Redesigning a nanobody against a helix-turn-helix protein

An arginine projects from a helix of the target, a helix-turn-helix protein from Alphaproteobacteria, into a ring of polar side chains on the starting nanobody. All structures and binding outcomes here are computed predictions, not measurements.

Target sequence: MTPEQCRAGRALVDWSRERLADASKVSHRTIVDFERGARAPRAGTLEALRHALEDLGVVFLASGEVKDGGPGVRLKKEG

Starting nanobody: QVQLVESGGGLVQPGRSLRLSCAASGYSLSLGSNAWYRQAPGKQRELVASISRLDLTWYADSVKGRFTISRDNGKNTVYLQMNSLKPEDTAVYYCNVDVHNYWGQGTQVTVSS

Numbering runs sequentially along each chain, without an antibody scheme. The arginine is target R19, and the ring consists of binder S33, Y37, S50, N96 and D98. Each round alters the parent sequence, meaning the best design so far.

Round 1 makes the replacement T57V in CDR2, where the threonine only grazes target L56. The change is predicted to be neutral, and the parent sequence stays. Valine brushes target D55 and L56, so the lost hydroxyl probably contributes little.

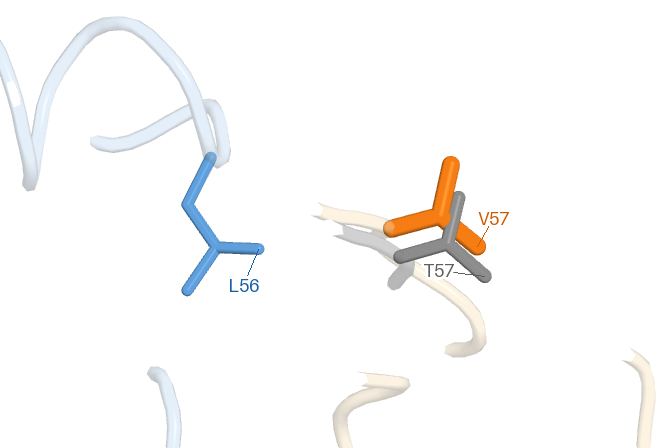
T57V beside target L56, with the old side chain gray, the new one orange and the target blue. Dashes in these pictures mark polar contacts in a single prediction; a bond that most other predictions lack is treated as absent in the text.

Round 2 tries S33I/D98L/V99Q. Binder S33 hydrogen-bonds to target D14 and R19, D98 bonds to target S16 and forms a salt bridge with R19, and V99 skims D14. The variant ranks far worse and is dropped. It cannot be placed reliably on the target, perhaps because two polar partners of R19 become hydrophobic at once.

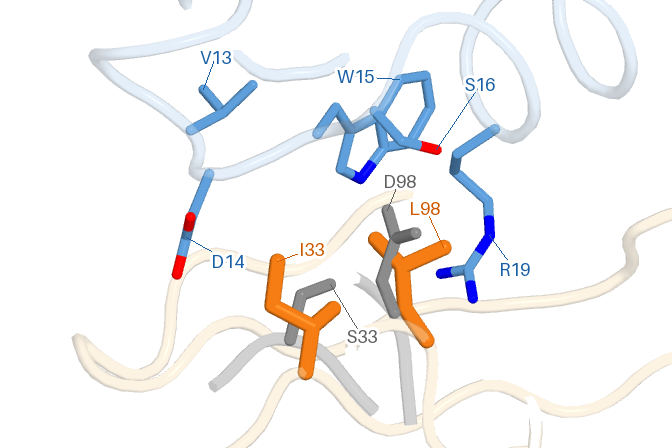
D98L and S33I with target V13, D14, W15, S16 and R19.

Round 3 introduces L56F at a CDR2 leucine that rests against the target's own L56. It ranks about the same and is not kept. Phenylalanine meets the same residue, suggesting that the larger ring finds nothing more to cover.

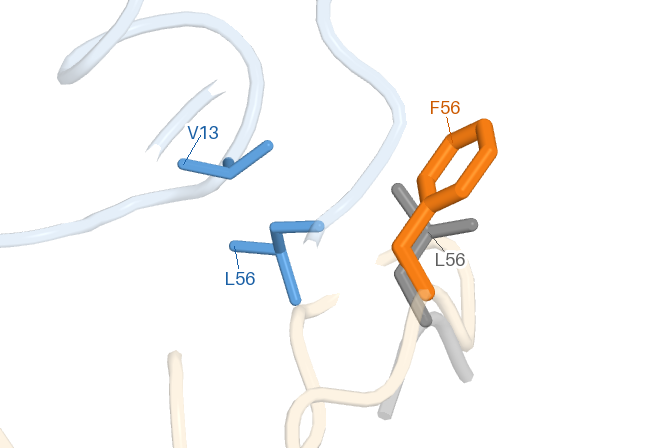
Binder L56F with target V13 and L56.

Round 4 combines A35F/L54Y/W58Y. Binder A35 and L54 lightly touch target R19 and L12 respectively, while W58 lies against target W15 and A23. This is expected to be a much weaker binder and is discarded. No dependable complex emerges. Crowding near R19 or loss of the broad tryptophan surface could be responsible.

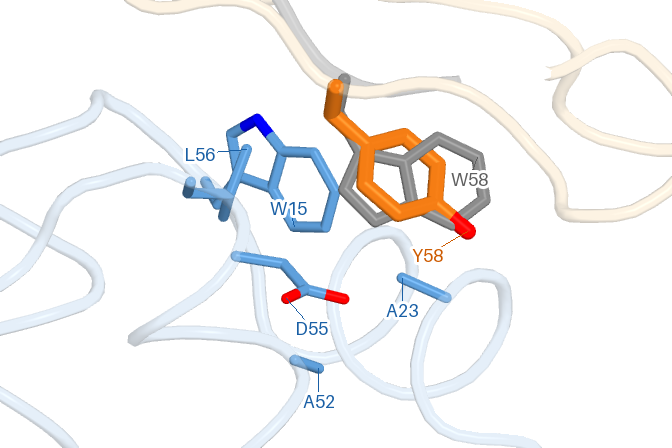
W58Y with target W15, A23, A52, D55 and L56.

Round 5 tests T57G, removing the side chain that grazes target L56. The predicted effect is neutral, leaving the parent sequence unchanged. Glycine stays marginally in contact with target D55 and L56. Elsewhere, binder S33 gains a bond to the target D14 backbone and binder D98 loses its salt bridge, shifts that may offset each other.

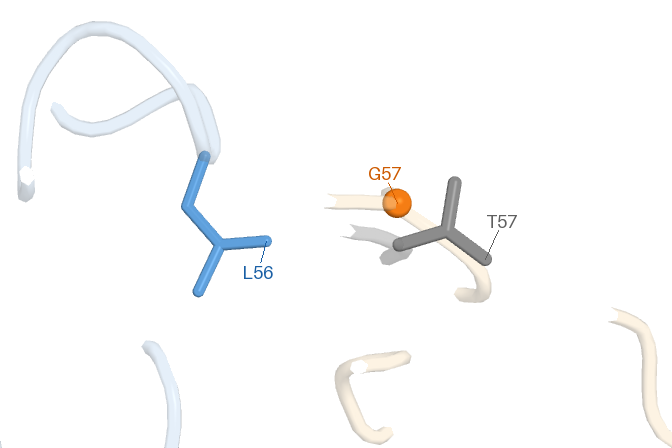
T57G beside target L56.

Round 6 makes L31R/S33D/S50I. Binder L31 skims target D14, S33 bonds to D14 and R19, and S50 bonds to target W15 and R19. The variant ranks about level and is not adopted. R31 finds no stable partner, D33 forms a salt bridge with R19, and I50 leans on W15. Binder R53 also pairs with D14, while D98 loses its bonds to target S16. New charge pairs plausibly compensate for lost hydrogen bonds.

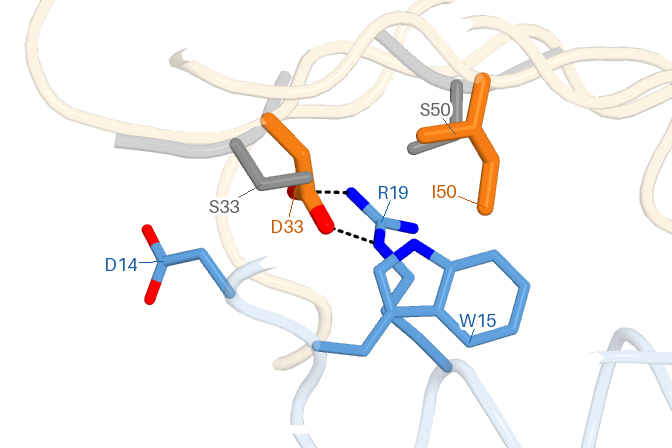
S33D and S50I with target D14, W15 and R19.

Round 7 places N96W in CDR3, where the asparagine hydrogen-bonds to target R19. The replacement is predicted to be strongly deleterious and is rejected. The binding geometry becomes uncertain. Tryptophan lacks a side-chain oxygen to accept the arginine's hydrogen bond and is probably too large here.

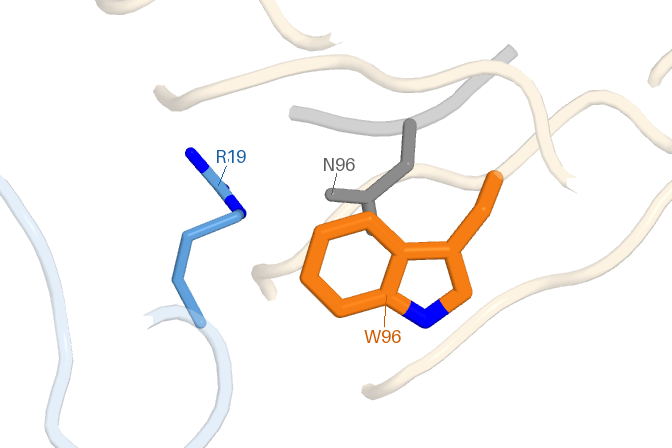
N96W beside target R19.

Round 8 tries S50K/W58L/D98T. Binder S50 bonds to target W15 and R19, W58 covers W15 and A23, and D98 holds target S16 and R19. The set is far inferior by the score and is left behind. It yields no trustworthy arrangement. Adding a positive charge near R19 while removing a negative one may be at fault, as may the smaller side chain at 58.

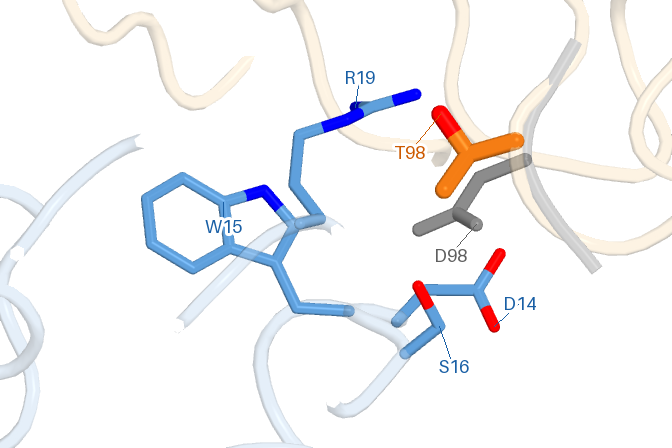
D98T, overlaid on the parent's pose, with target D14, W15, S16 and R19.

Round 9 introduces L31W/S33I/S52W. Binder L31 brushes target D14, S33 bonds to D14 and R19, and S52 sits against target V13. Together they are predicted to diminish binding sharply, so none is retained. Their contacts cannot be assigned, but the serine positions may lack room for such bulk.

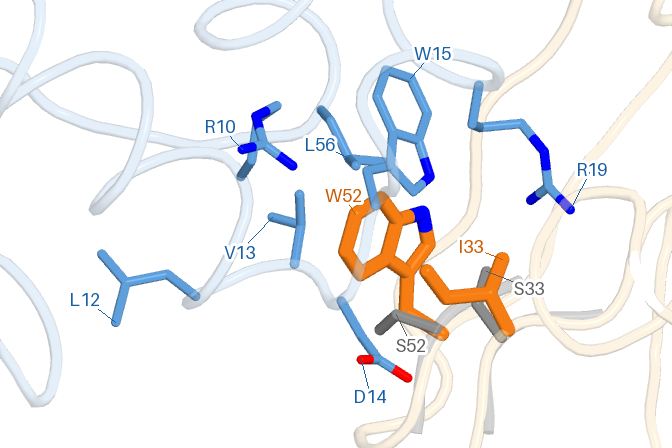
S33I and S52W, overlaid on the parent's pose, with target R10, L12, V13, D14, W15, R19 and L56.

Round 10 tests S33Y alone, at the CDR1 serine linking target D14 and R19. It ranks far worse, and serine stays. With no credible complex to inspect, the likely explanation is that an aromatic ring cannot fit where serine or the short, acidic aspartate can.

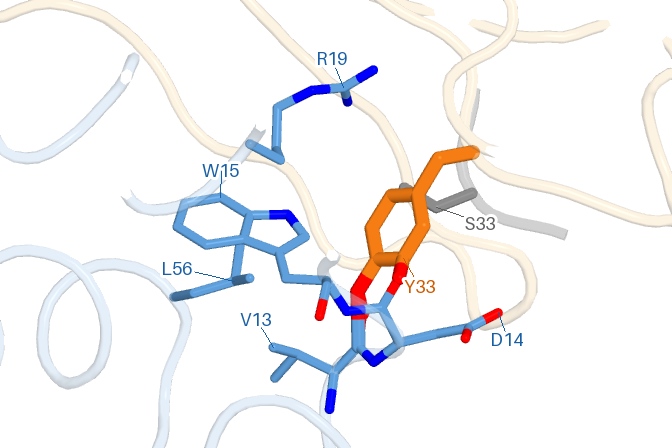
S33Y with target V13, D14, W15, R19 and L56.

Round 11 combines S33L/S50D/T57I, altering two serines bonded to target R19 and the threonine near target L56. A much weaker binder is expected, and the parent sequence stands. The variant has no well-defined placement. Every large residue tried at 33 shares this result, which casts suspicion on leucine, although D50 may contribute.

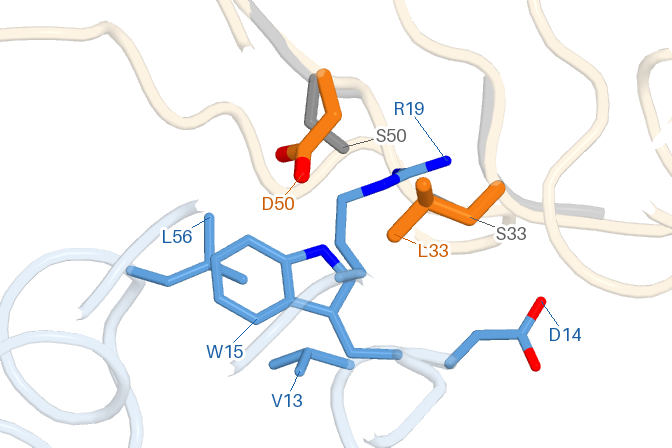
S33L and S50D, overlaid on the parent's pose, with target V13, D14, W15, R19 and L56.

Round 12 makes V99K at a CDR3 valine that scarcely reaches target D14. It is predicted to be beneficial and enters the parent sequence. Lysine lies along target D14 and S16 and forms a salt bridge with D14. Its reach and complementary charge apparently outweigh the loss of binder S33's contacts with D14 and of the D98 salt bridge to target R19.

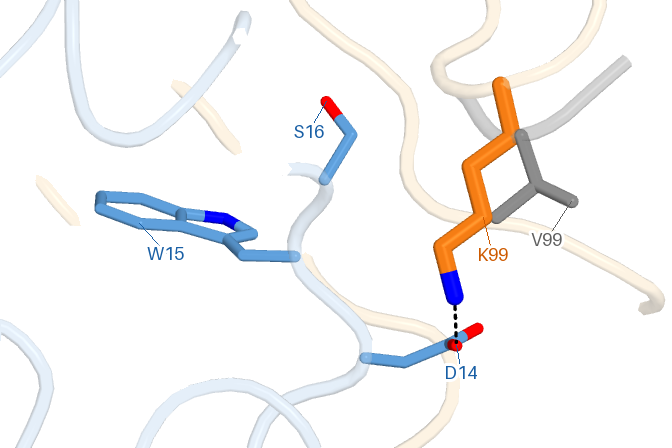
V99K with target D14, W15 and S16.

Round 13 tries D98T, where the aspartate now hydrogen-bonds to target S16 and rests against R19. The variant is inferior by the score and is set aside. Threonine touches target W15 and S16 and bonds to R19, but the bonds to S16 disappear, as does binder K99's salt bridge. The branched side chain may unsettle this stretch of CDR3.

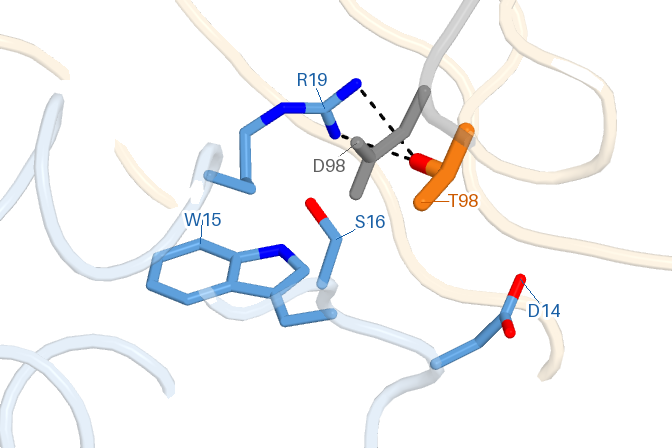
D98T with target D14, W15, S16 and R19.

Round 14 introduces N34D/T57K/H100Y. Binder N34 grazes target R19, T57 grazes target D55 and L56, and H100 has no lasting contact. The combination is predicted to boost binding and becomes the parent sequence. Contacts at these positions hardly change, and binder K99 loses its salt bridge, but binder D61 no longer sits near the like-charged target D55. Better charge matching, with D34 near R19 and K57 near D55, is a possible reason, though no single replacement can be credited.

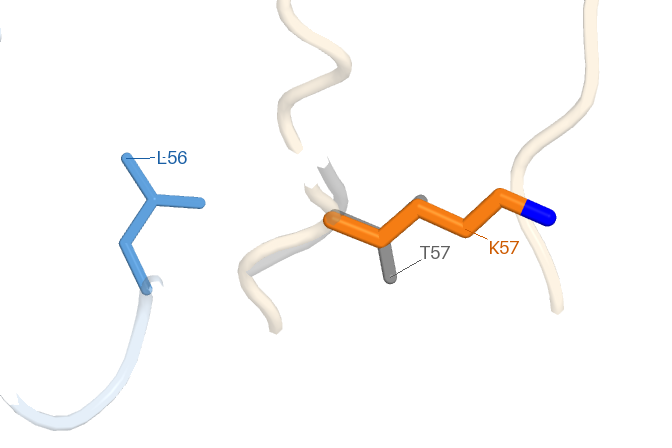
T57K beside target L56.

Round 15 tests S28T/R53P/D98S. Binder S28 has no regular target partner, R53 skims target D14, and D98 bonds to target S16 and presses against S16 and R19. The variant ranks better, and all three replacements carry forward. T28 remains uninvolved, P53 settles against D14, and S98 bonds to the backbone of D14 and S16. Binder S33 also regains its backbone bond to D14, so the group seems to fit this target loop more closely.

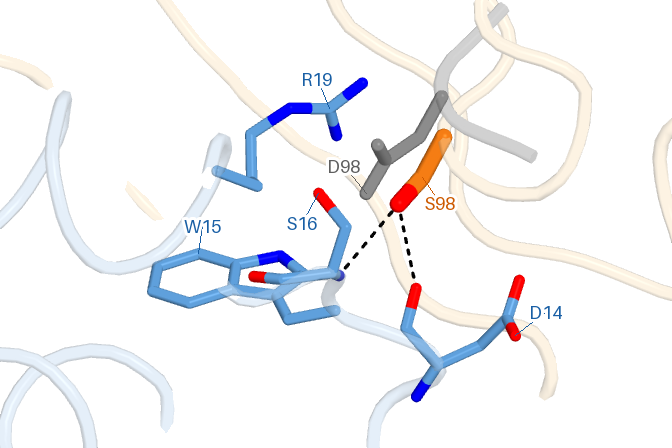
D98S with target D14, W15, S16 and R19.

Round 16 makes S50R at the CDR2 serine that touches target W15 and bonds to both W15 and R19. The change is predicted to be highly deleterious and is not kept. No reliable complex results. As with lysine in round 8, a long, positive side chain probably crowds and repels R19.

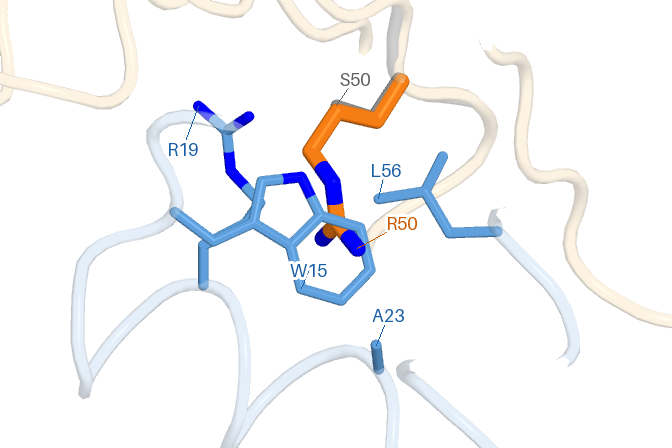
S50R, overlaid on the parent's pose, with target W15, R19, A23 and L56.

Round 17 tries L31S at a CDR1 leucine that now makes no persistent target contact. The variant is expected to be a stronger binder and becomes the parent sequence. Serine makes no persistent contact either, so the contacts do not explain the gain.

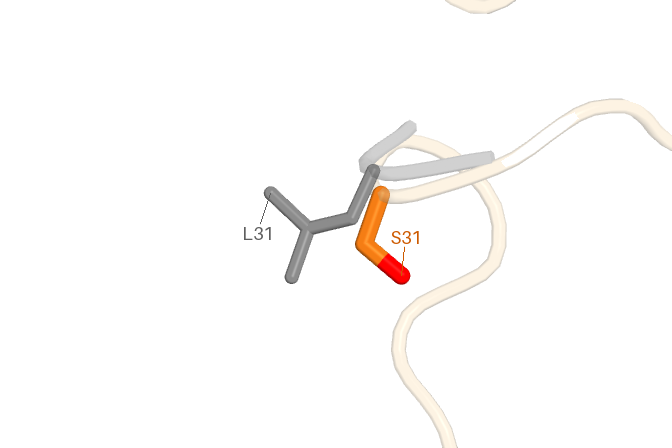
L31S, with no target residue close enough to draw.

The best design overall carries S28T/L31S/N34D/R53P/T57K/D98S/V99K/H100Y. It ranks far better than the start, and its interface is predicted with confidence.

Final sequence: QVQLVESGGGLVQPGRSLRLSCAASGYTLSSGSDAWYRQAPGKQRELVASISPLDLKWYADSVKGRFTISRDNGKNTVYLQMNSLKPEDTAVYYCNVSKYNYWGQGTQVTVSS

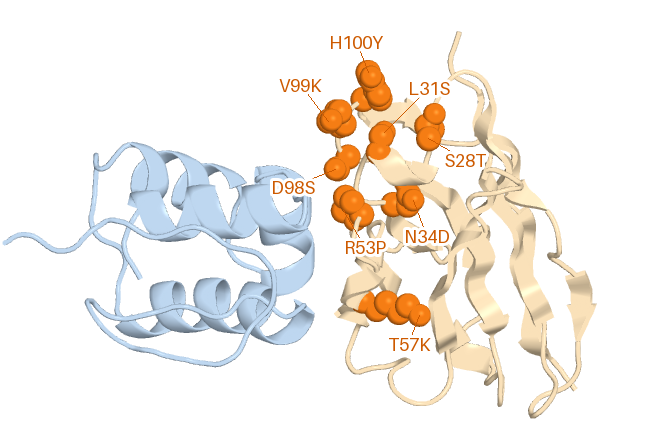
The final complex, with the target pale blue, the binder pale orange and side chains that differ from the start as orange spheres.

The predictions favor a binder that surrounds target R19 with hydrogen-bonding partners at S33, Y37, S50 and N96, backed by nonpolar contacts from A35 and L47. Alongside these, binder W58 spreads its ring over target W15, A23, D55 and L56, binder L56 adds hydrophobic contact, and binder K64 pairs with target D55. Against the target's V13 and the D14 loop, the favored design uses compact residues: S52, P53 and S98. Complementary charges at the margins also appear useful, most clearly lysine at binder position 99, although its salt bridge does not persist.

The predictions argue against large side chains at binder positions 33 and 96, positive charge at 50, and threonine at 98. Bulk at 35 or 52 and smaller residues at 58 are also suspect, though they are tested only in combination. Above all, they favor keeping the space around target R19 polar, uncrowded and free of added positive charge.